# Nanobody variants against galectin-related protein

Target, galectin-related protein: MAGSLVESEALQMGVRRLSSPLTSPVQAEVYFPRLTVPFCGHIKGGMRPGKKILIMGIVNLEPKSFDIRLTCGDSEDPAADIAIELRAEFADKQLLRNACVSGKWGEEESAIPYFPFIADQPFRVEIHCEHPRLRIFVDGHQLFDFYHRVETLSAINTIKINGDLQLTKLG

Starting nanobody, numbered sequentially: EVQLVESGGGLVQPGGSLTLSCAASGFTISPYTMAWYRQAPGKKRELVAYIFSDGDDDYMKSVKGRFTISRDNAKNSVYLQMNSLRAEDTAVYYCAAKAPSSSLSYWGQGTLVTVSS

This is the structural model for those sequences.
Amino acid sequence: MAGSLVESEALQMGVRRLSSPLTSPVQAEVYFPRLTVPFCGHIKGGMRPGKKILIMGIVNLEPKSFDIRLTCGDSEDPAADIAIELRAEFADKQLLRNACVSGKWGEEESAIPYFPFIADQPFRVEIHCEHPRLRIFVDGHQLFDFYHRVETLSAINTIKINGDLQLTKLG
Amino acid sequence: EVQLVESGGGLVQPGGSLTLSCAASGFTISPYTMAWYRQAPGKKRELVAYIFSDGDDDYMKSVKGRFTISRDNAKNSVYLQMNSLRAEDTAVYYCAAKAPSSSLSYWGQGTLVTVSS
């Protein structure tokens, strides 16, 4: 089950913090949710101006591509609108952005000052929602803007992550 | 003339501790993501721990709870505190810096850690 992770309280599973698996060491009482790729999660309340999404991961050793999508729900039939797809292509060092609304892909945007993803290295992507646009930061530096193509920001309530990376933190 | 120089490696018994240091010269580490990697004989190099410019850090699962990465921007240095060492921690440890505004990364030459009775 791919789901939205990580409440700020941290200790939600504490219900059986005591029920032992095989032993009762301190490690057995600590439970952390797993972040697996492909990942699908929920954005509580959807996007809105002021919302920030943080994605931390490690690029695989021999990556070809990965993508991060913000979507309007998780439907496959009809396919949910994709408010933004960020696609990293390692062969050509491109970071491509587009949206798919009512089944139609728009114009792909590709301009960046540099390609920030390096095989086997950690990264932190931040997506900051503002009234007219998303601002995309990698490792603390803004790389580009993406102006909204989906009008109802609160409908953008799903994040999907696929491809050649490991996720380490999502918030 | 960017350099990362690791130190603090050596021979230690299982259960022991070591502190690795990485001193940077030719650039200021404060905006960089800093990381430690290791490579055991015959194995691929693997990421061990990393720390972003604001201090947010994470670790590979096998070292979590035993290793701590830290940075001291005033000394232009990064550290790896290694506790409860095991034989499988034996490796050459490398310091790396990921540039915040380019596709470049910098690497040290490594320091050997041997965990053996």

All structures and binding effects described here were computed, and none was measured.

## CDR3 and CDR2

Changing serine 105 to histidine in the binder's CDR3 weakened predicted binding. Ser105 had hydrogen-bonded to target Gln121, whereas histidine lay against target Ile118 instead. Binder Tyr50 also picked up target Met56, but the new packing apparently did not repay the lost polar contact, and the starting design remained the parent.

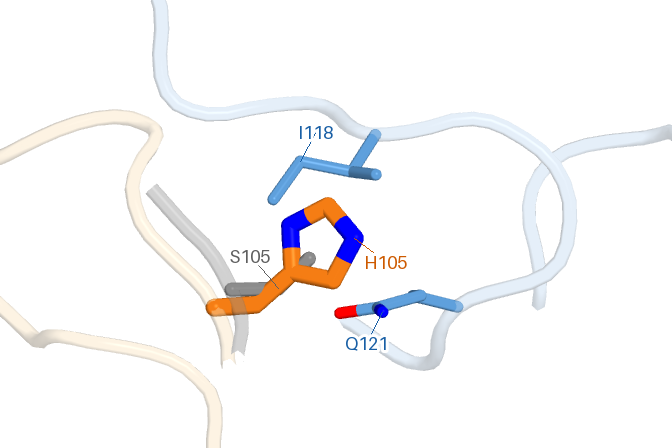
Serine 105 to histidine beside target Ile118 and Gln121, with the old side chain gray, the new one orange and target residues blue. Dashes in these pictures mark polar contacts in a single prediction; the discussion ignores those that don't recur across predictions.

Substituting tyrosine 50 to leucine in CDR2 and proline 100 to leucine in CDR3 seemed to diminish modelled affinity greatly. Tyr50 had rested on target Ile58 and Pro122 and hydrogen-bonded to Thr168, while Pro100 had met target His141 and bonded through its backbone to Tyr114. The variant could not be placed reliably on the target, and neither substitution could be blamed alone.

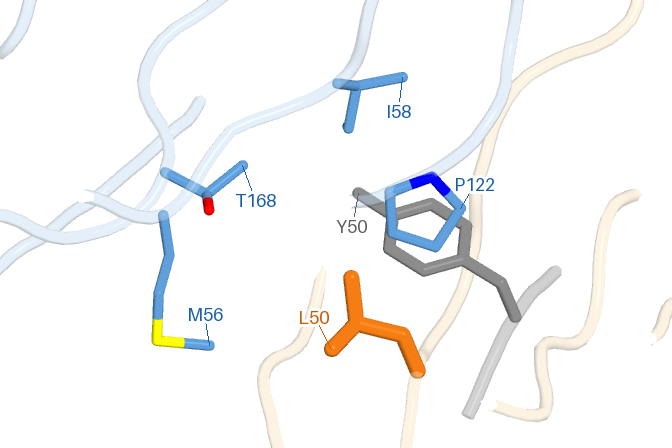
Tyrosine 50 to leucine, with target Met56, Ile58, Pro122 and Thr168.

Following the change of aspartate 57 to threonine in CDR2, the nanobody was predicted to bind more weakly. Neither residue held a persistent contact with the target, so the contacts did not explain the loss.

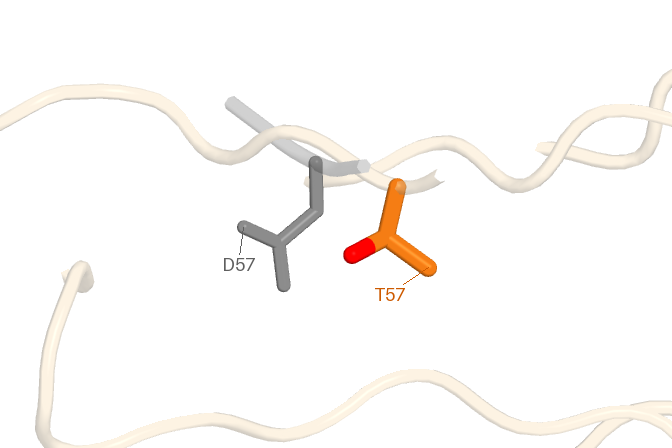
Aspartate 57 to threonine, with no target residue near enough to draw.

Against the parent, the variant combining tyrosine 50 to glycine and phenylalanine 52 to arginine was computed to be much the weaker binder. In CDR2, Phe52 had lain across target Met56, Phe123 and Arg124. No dependable arrangement of the complex emerged, plausibly because the target's strands lost their aromatic cover and a positive charge arrived near its Arg124.

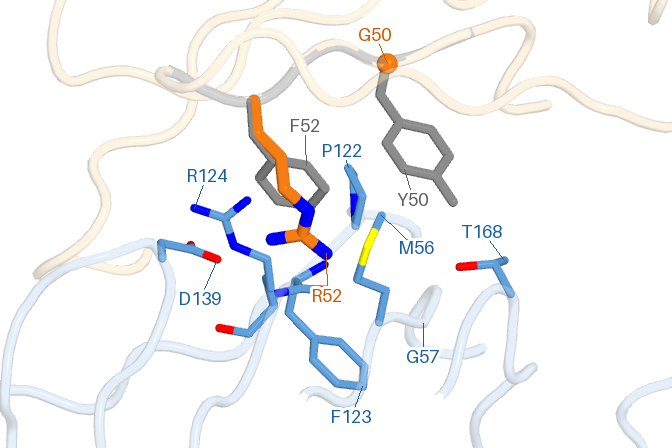
Tyrosine 50 to glycine and phenylalanine 52 to arginine, overlaid on the parent's pose near target Met56, Pro122, Phe123, Arg124 and Thr168.

When serine 102 to tryptophan was modelled in CDR3, the complex was destabilized. Ser102 had only grazed target Tyr114 and Phe115, yet with tryptophan the binder's placement became uncertain. A bulky ring may have been hard to accommodate beside this target loop.

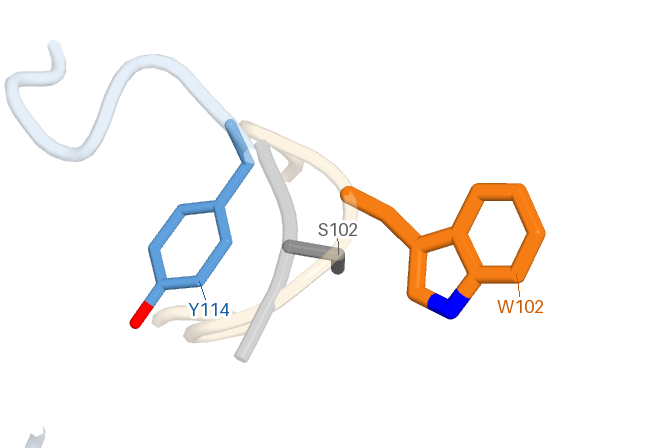
Serine 102 to tryptophan, with target Tyr114.

In the model, phenylalanine 52 to glutamate with serine 102 to phenylalanine appeared to leave the nanobody far worse at binding. There was no trustworthy pose from which to read new contacts. A carboxylate would be a poor replacement for a ring against target Met56 and Phe123, and bulk at binder position 102 may have added to the cost.

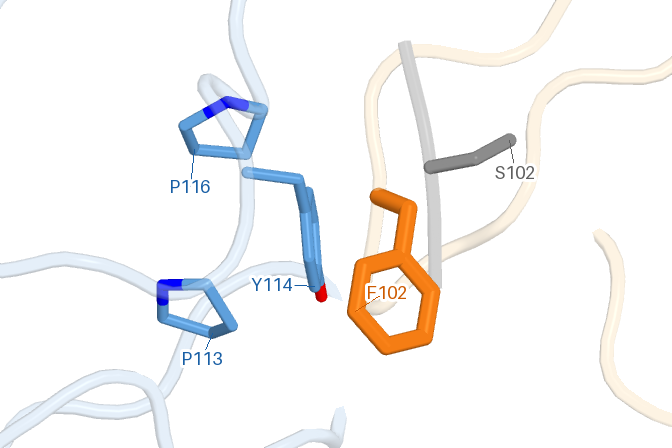
Serine 102 to phenylalanine, overlaid on the parent's pose near target Pro113, Tyr114 and Pro116.

Changing tyrosine 50 to asparagine and proline 100 to glycine in the binder sharply weakened predicted binding, and the docking was again unresolved. Asparagine offers little surface for target Ile58 and Pro122, and glycine removes both the ring that met target His141 and proline's backbone restraint. Either could have mattered. The parent was still the starting design.

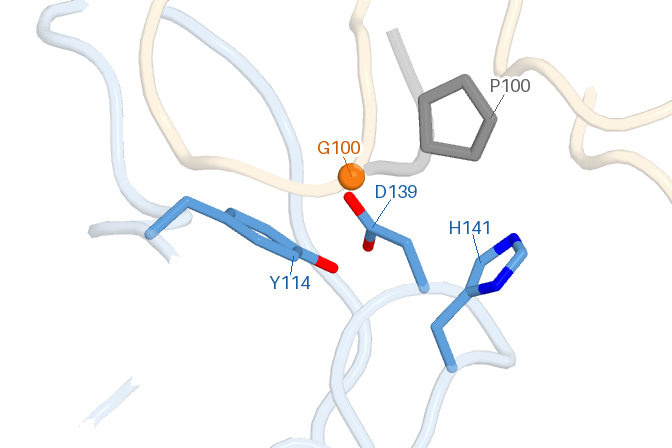
Proline 100 to glycine, overlaid on the parent's pose near target Tyr114, Asp139 and His141.

## Around target Thr168 and Lys169

Substituting tyrosine 50 to tryptophan seemed to enhance modelled affinity. Trp50 kept the packing against target Ile58 and Pro122 and leaned on Thr168, while binder Asp58 took over hydrogen bonding to that threonine. The broader ring probably covered the patch well without leaving the target's hydroxyl unpartnered. This variant became the parent.

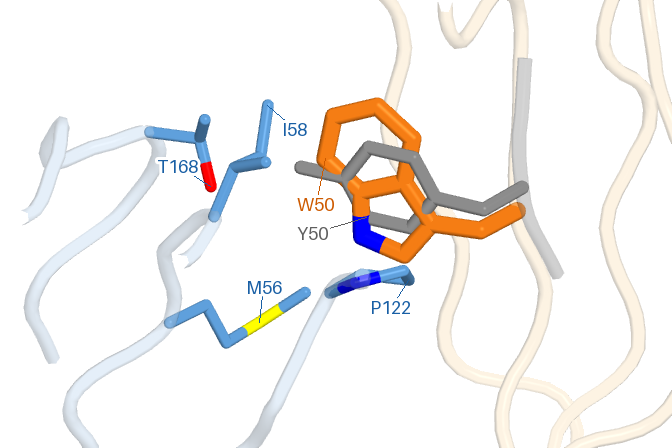
Tyrosine 50 to tryptophan, with target Met56, Ile58, Pro122 and Thr168.

After aspartate 57 to isoleucine, the nanobody was expected to bind more weakly. In the new parent, the backbone of Asp57 had hydrogen-bonded to target Lys169. Isoleucine only brushed that lysine, and binder Met60 lost its contact with target Ile58. Since threonine had also fared worse, aspartate may have favored the local loop shape or charge in a way these neutral, beta-branched residues did not. Asp57 was kept.

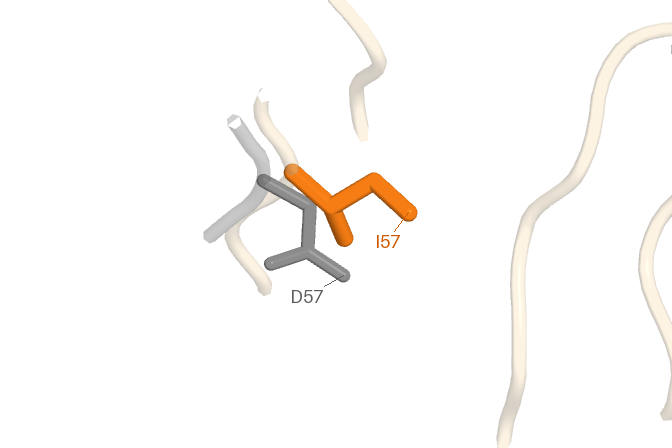
Aspartate 57 to isoleucine, with no target residue within drawing distance.

## CDR1 and target Asp139

Compared with the parent, the threonine 33 to valine variant was predicted to be the stronger binder. Thr33 in CDR1 had scarcely reached target Asp139, whereas valine packed against it. The two side chains are nearly the same shape, so exchanging a hydroxyl for a methyl probably gave a snugger fit with less polar surface to bury. Val33 was carried forward alongside Trp50.

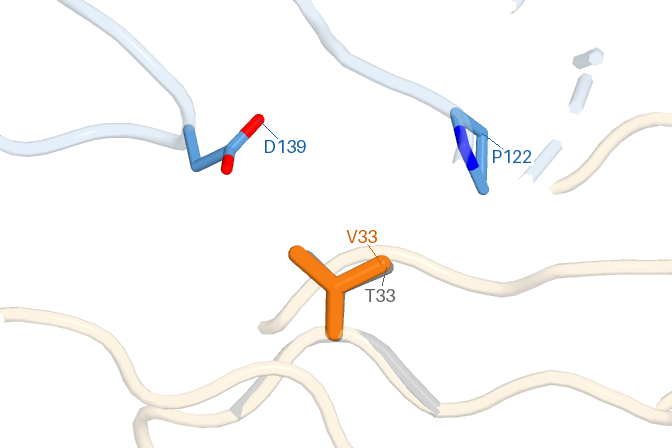
Threonine 33 to valine near target Pro122 and Asp139, with the old binder overlaid on the new pose.

## Across the strands to the Tyr114 loop

When tryptophan 50 to tyrosine and serine 101 to arginine were modelled together, the complex was stabilized. Tyr50 regained its hydrogen bond to target Thr168 and stayed against Ile58 and Pro122. In CDR3, Ser101 had only skimmed target Tyr114 in the parent, but arginine lay against both Tyr114 and His141, as suits a long side chain with a flat, ring-friendly tip. The pose shifted, and binder Pro100 lost its backbone bond to Tyr114. Neither substitution was tested alone on this parent, so the gain belonged to the pair, and both were carried forward.

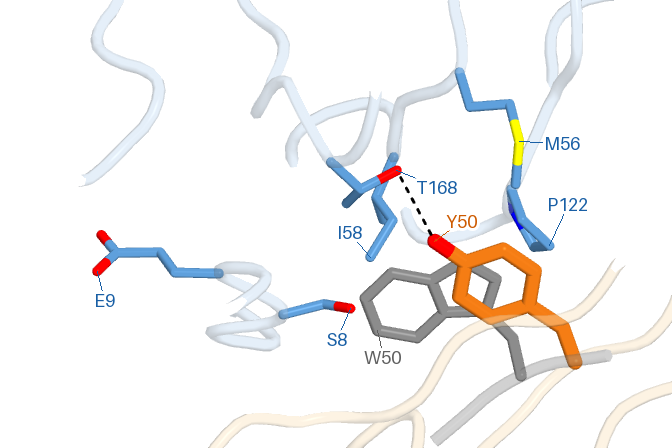
Tryptophan 50 to tyrosine, with target residues including Met56, Ile58, Pro122 and Thr168.

In the model, serine 103 to lysine in CDR3 appeared to make the nanobody much worse at binding. Ser103 had hydrogen-bonded to the backbone of target Phe115, while lysine made only glancing contact with Ile118. Binder Tyr50 also slipped from target Ile58 to Met56. Lysine was probably too long to reproduce that close approach to the main chain.

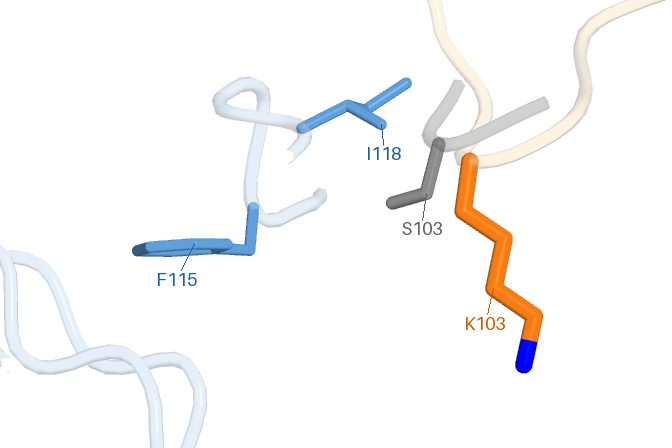
Serine 103 to lysine, with target Phe115 and Ile118.

Changing lysine 98 to arginine and serine 102 to methionine in CDR3 greatly weakened predicted binding. Lys98 had bonded to the backbones of target Pro116 and Pro122, lain along Ile118 and formed a salt bridge with Asp139. Arginine kept most of this but traded Pro116 for Gln121. Met102 lightly touched target Ile118, where serine had skirted Tyr114 through Pro116.

Elsewhere, binder Pro100 left target His141, binder Tyr50 moved from target Ile58 to Met56, and binder Ser103 gained target Ile118. The larger side chains may have nudged CDR3 out of position, though their effects could not be separated.

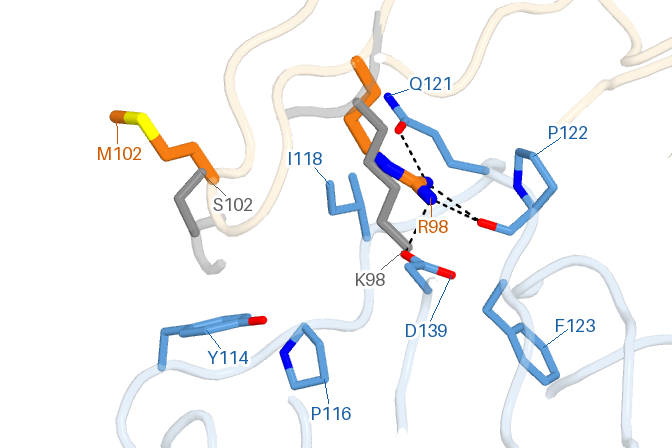
Lysine 98 to arginine and serine 102 to methionine, with target residues including Pro116, Ile118, Gln121, Pro122 and Asp139.

Substituting arginine 101 to glycine and serine 102 to glycine seemed to diminish computed affinity severely. Arginine's packing against target Tyr114 and His141 dwindled to a faint touch on Tyr114, and Gly102 made only marginal contact with target Tyr114 and Ile118. Binder Ser103 also lost its bond to target Phe115, suggesting that adjacent glycines had loosened the loop. The parent was unchanged.

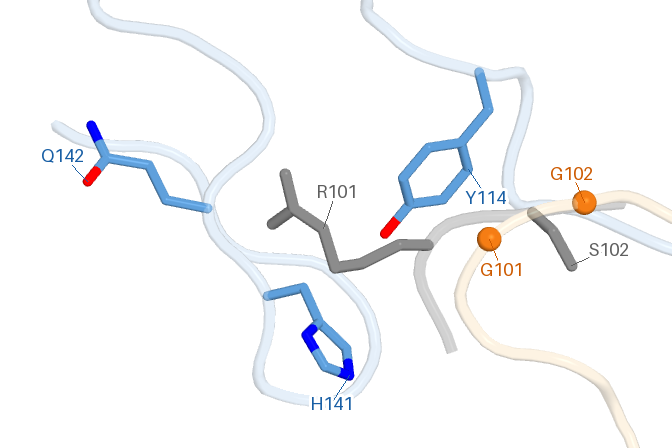
Arginine 101 to glycine and serine 102 to glycine, with target Tyr114, His141 and Gln142.

## Between target Pro122 and Asp139

Following valine 33 to lysine in CDR1 and tyrosine 59 to lysine in CDR2, the nanobody was predicted to bind far more weakly. Where valine had simply rested against target Asp139, Lys33 formed a salt bridge with it and bonded to Gln121 and the Pro122 backbone. Binder position 59 had no lasting target contact in either form.

The pose shifted, bringing binder Phe52, Met60 and Lys98 against target Pro122, Ile58 and Gln121, respectively. However, binder Leu47 left target Pro122, and Lys98 lost target Pro116 and Ile118. Lys33 may have competed for a site that Lys98 already filled, although an indirect cost at position 59 could not be excluded. The variant was not kept.

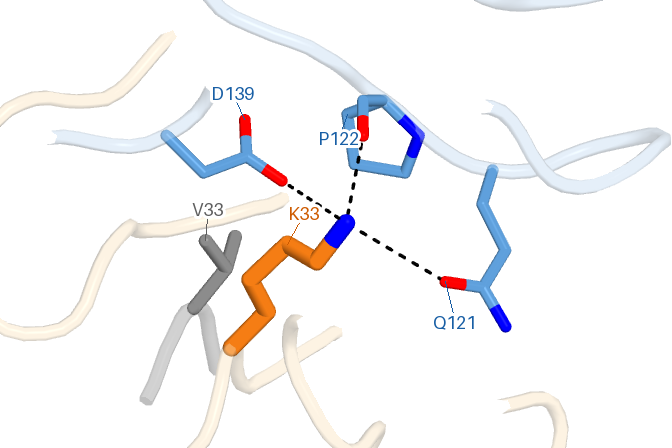
Valine 33 to lysine, with target Gln121, Pro122 and Asp139.

## The whole interface

The best design differed from the start by threonine 33 to valine and serine 101 to arginine. It was predicted to bind far better, with a confidently modelled interface.

Final nanobody: EVQLVESGGGLVQPGGSLTLSCAASGFTISPYVMAWYRQAPGKKRELVAYIFSDGDDDYMKSVKGRFTISRDNAKNSVYLQMNSLRAEDTAVYYCAAKAPRSSLSYWGQGTLVTVSS

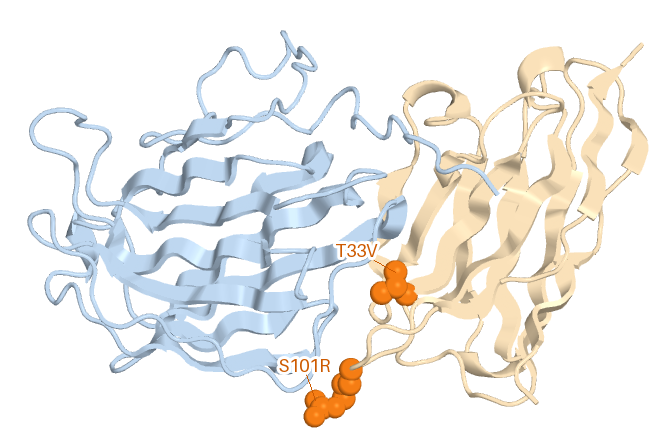
The final complex, with the target pale blue, the binder pale orange and the substituted Val33 and Arg101 side chains as orange spheres.

The predictions favored aromatic binder residues at 50 and 52 over the target's Met56, Ile58, Pro122 and Phe123. Tryptophan beat tyrosine at 50 as a single substitution, although the best design carried tyrosine. From the framework, Leu47 extended this packing and Tyr37 bonded to the backbone of target Asp120. Binder Asp54 and Asp56 supplied negative charge for target Arg124 and Lys169, though neither these nor the framework positions were varied. Aspartate was also preferred at 57.

Toward the target's loops, the models favored binder Lys98 paired with target Asp139, and a compact, nonpolar Val33 alongside. They kept Pro100 and Arg101 against the target's His141 and Tyr114 region, serine at 102, and small hydrogen-bonding serines at 103 and 105. Variants that removed the CDR2 rings, enlarged those serines, put glycines into CDR3 or crowded the Lys98 site were all predicted to bind worse, though many carried paired substitutions whose costs could not be divided.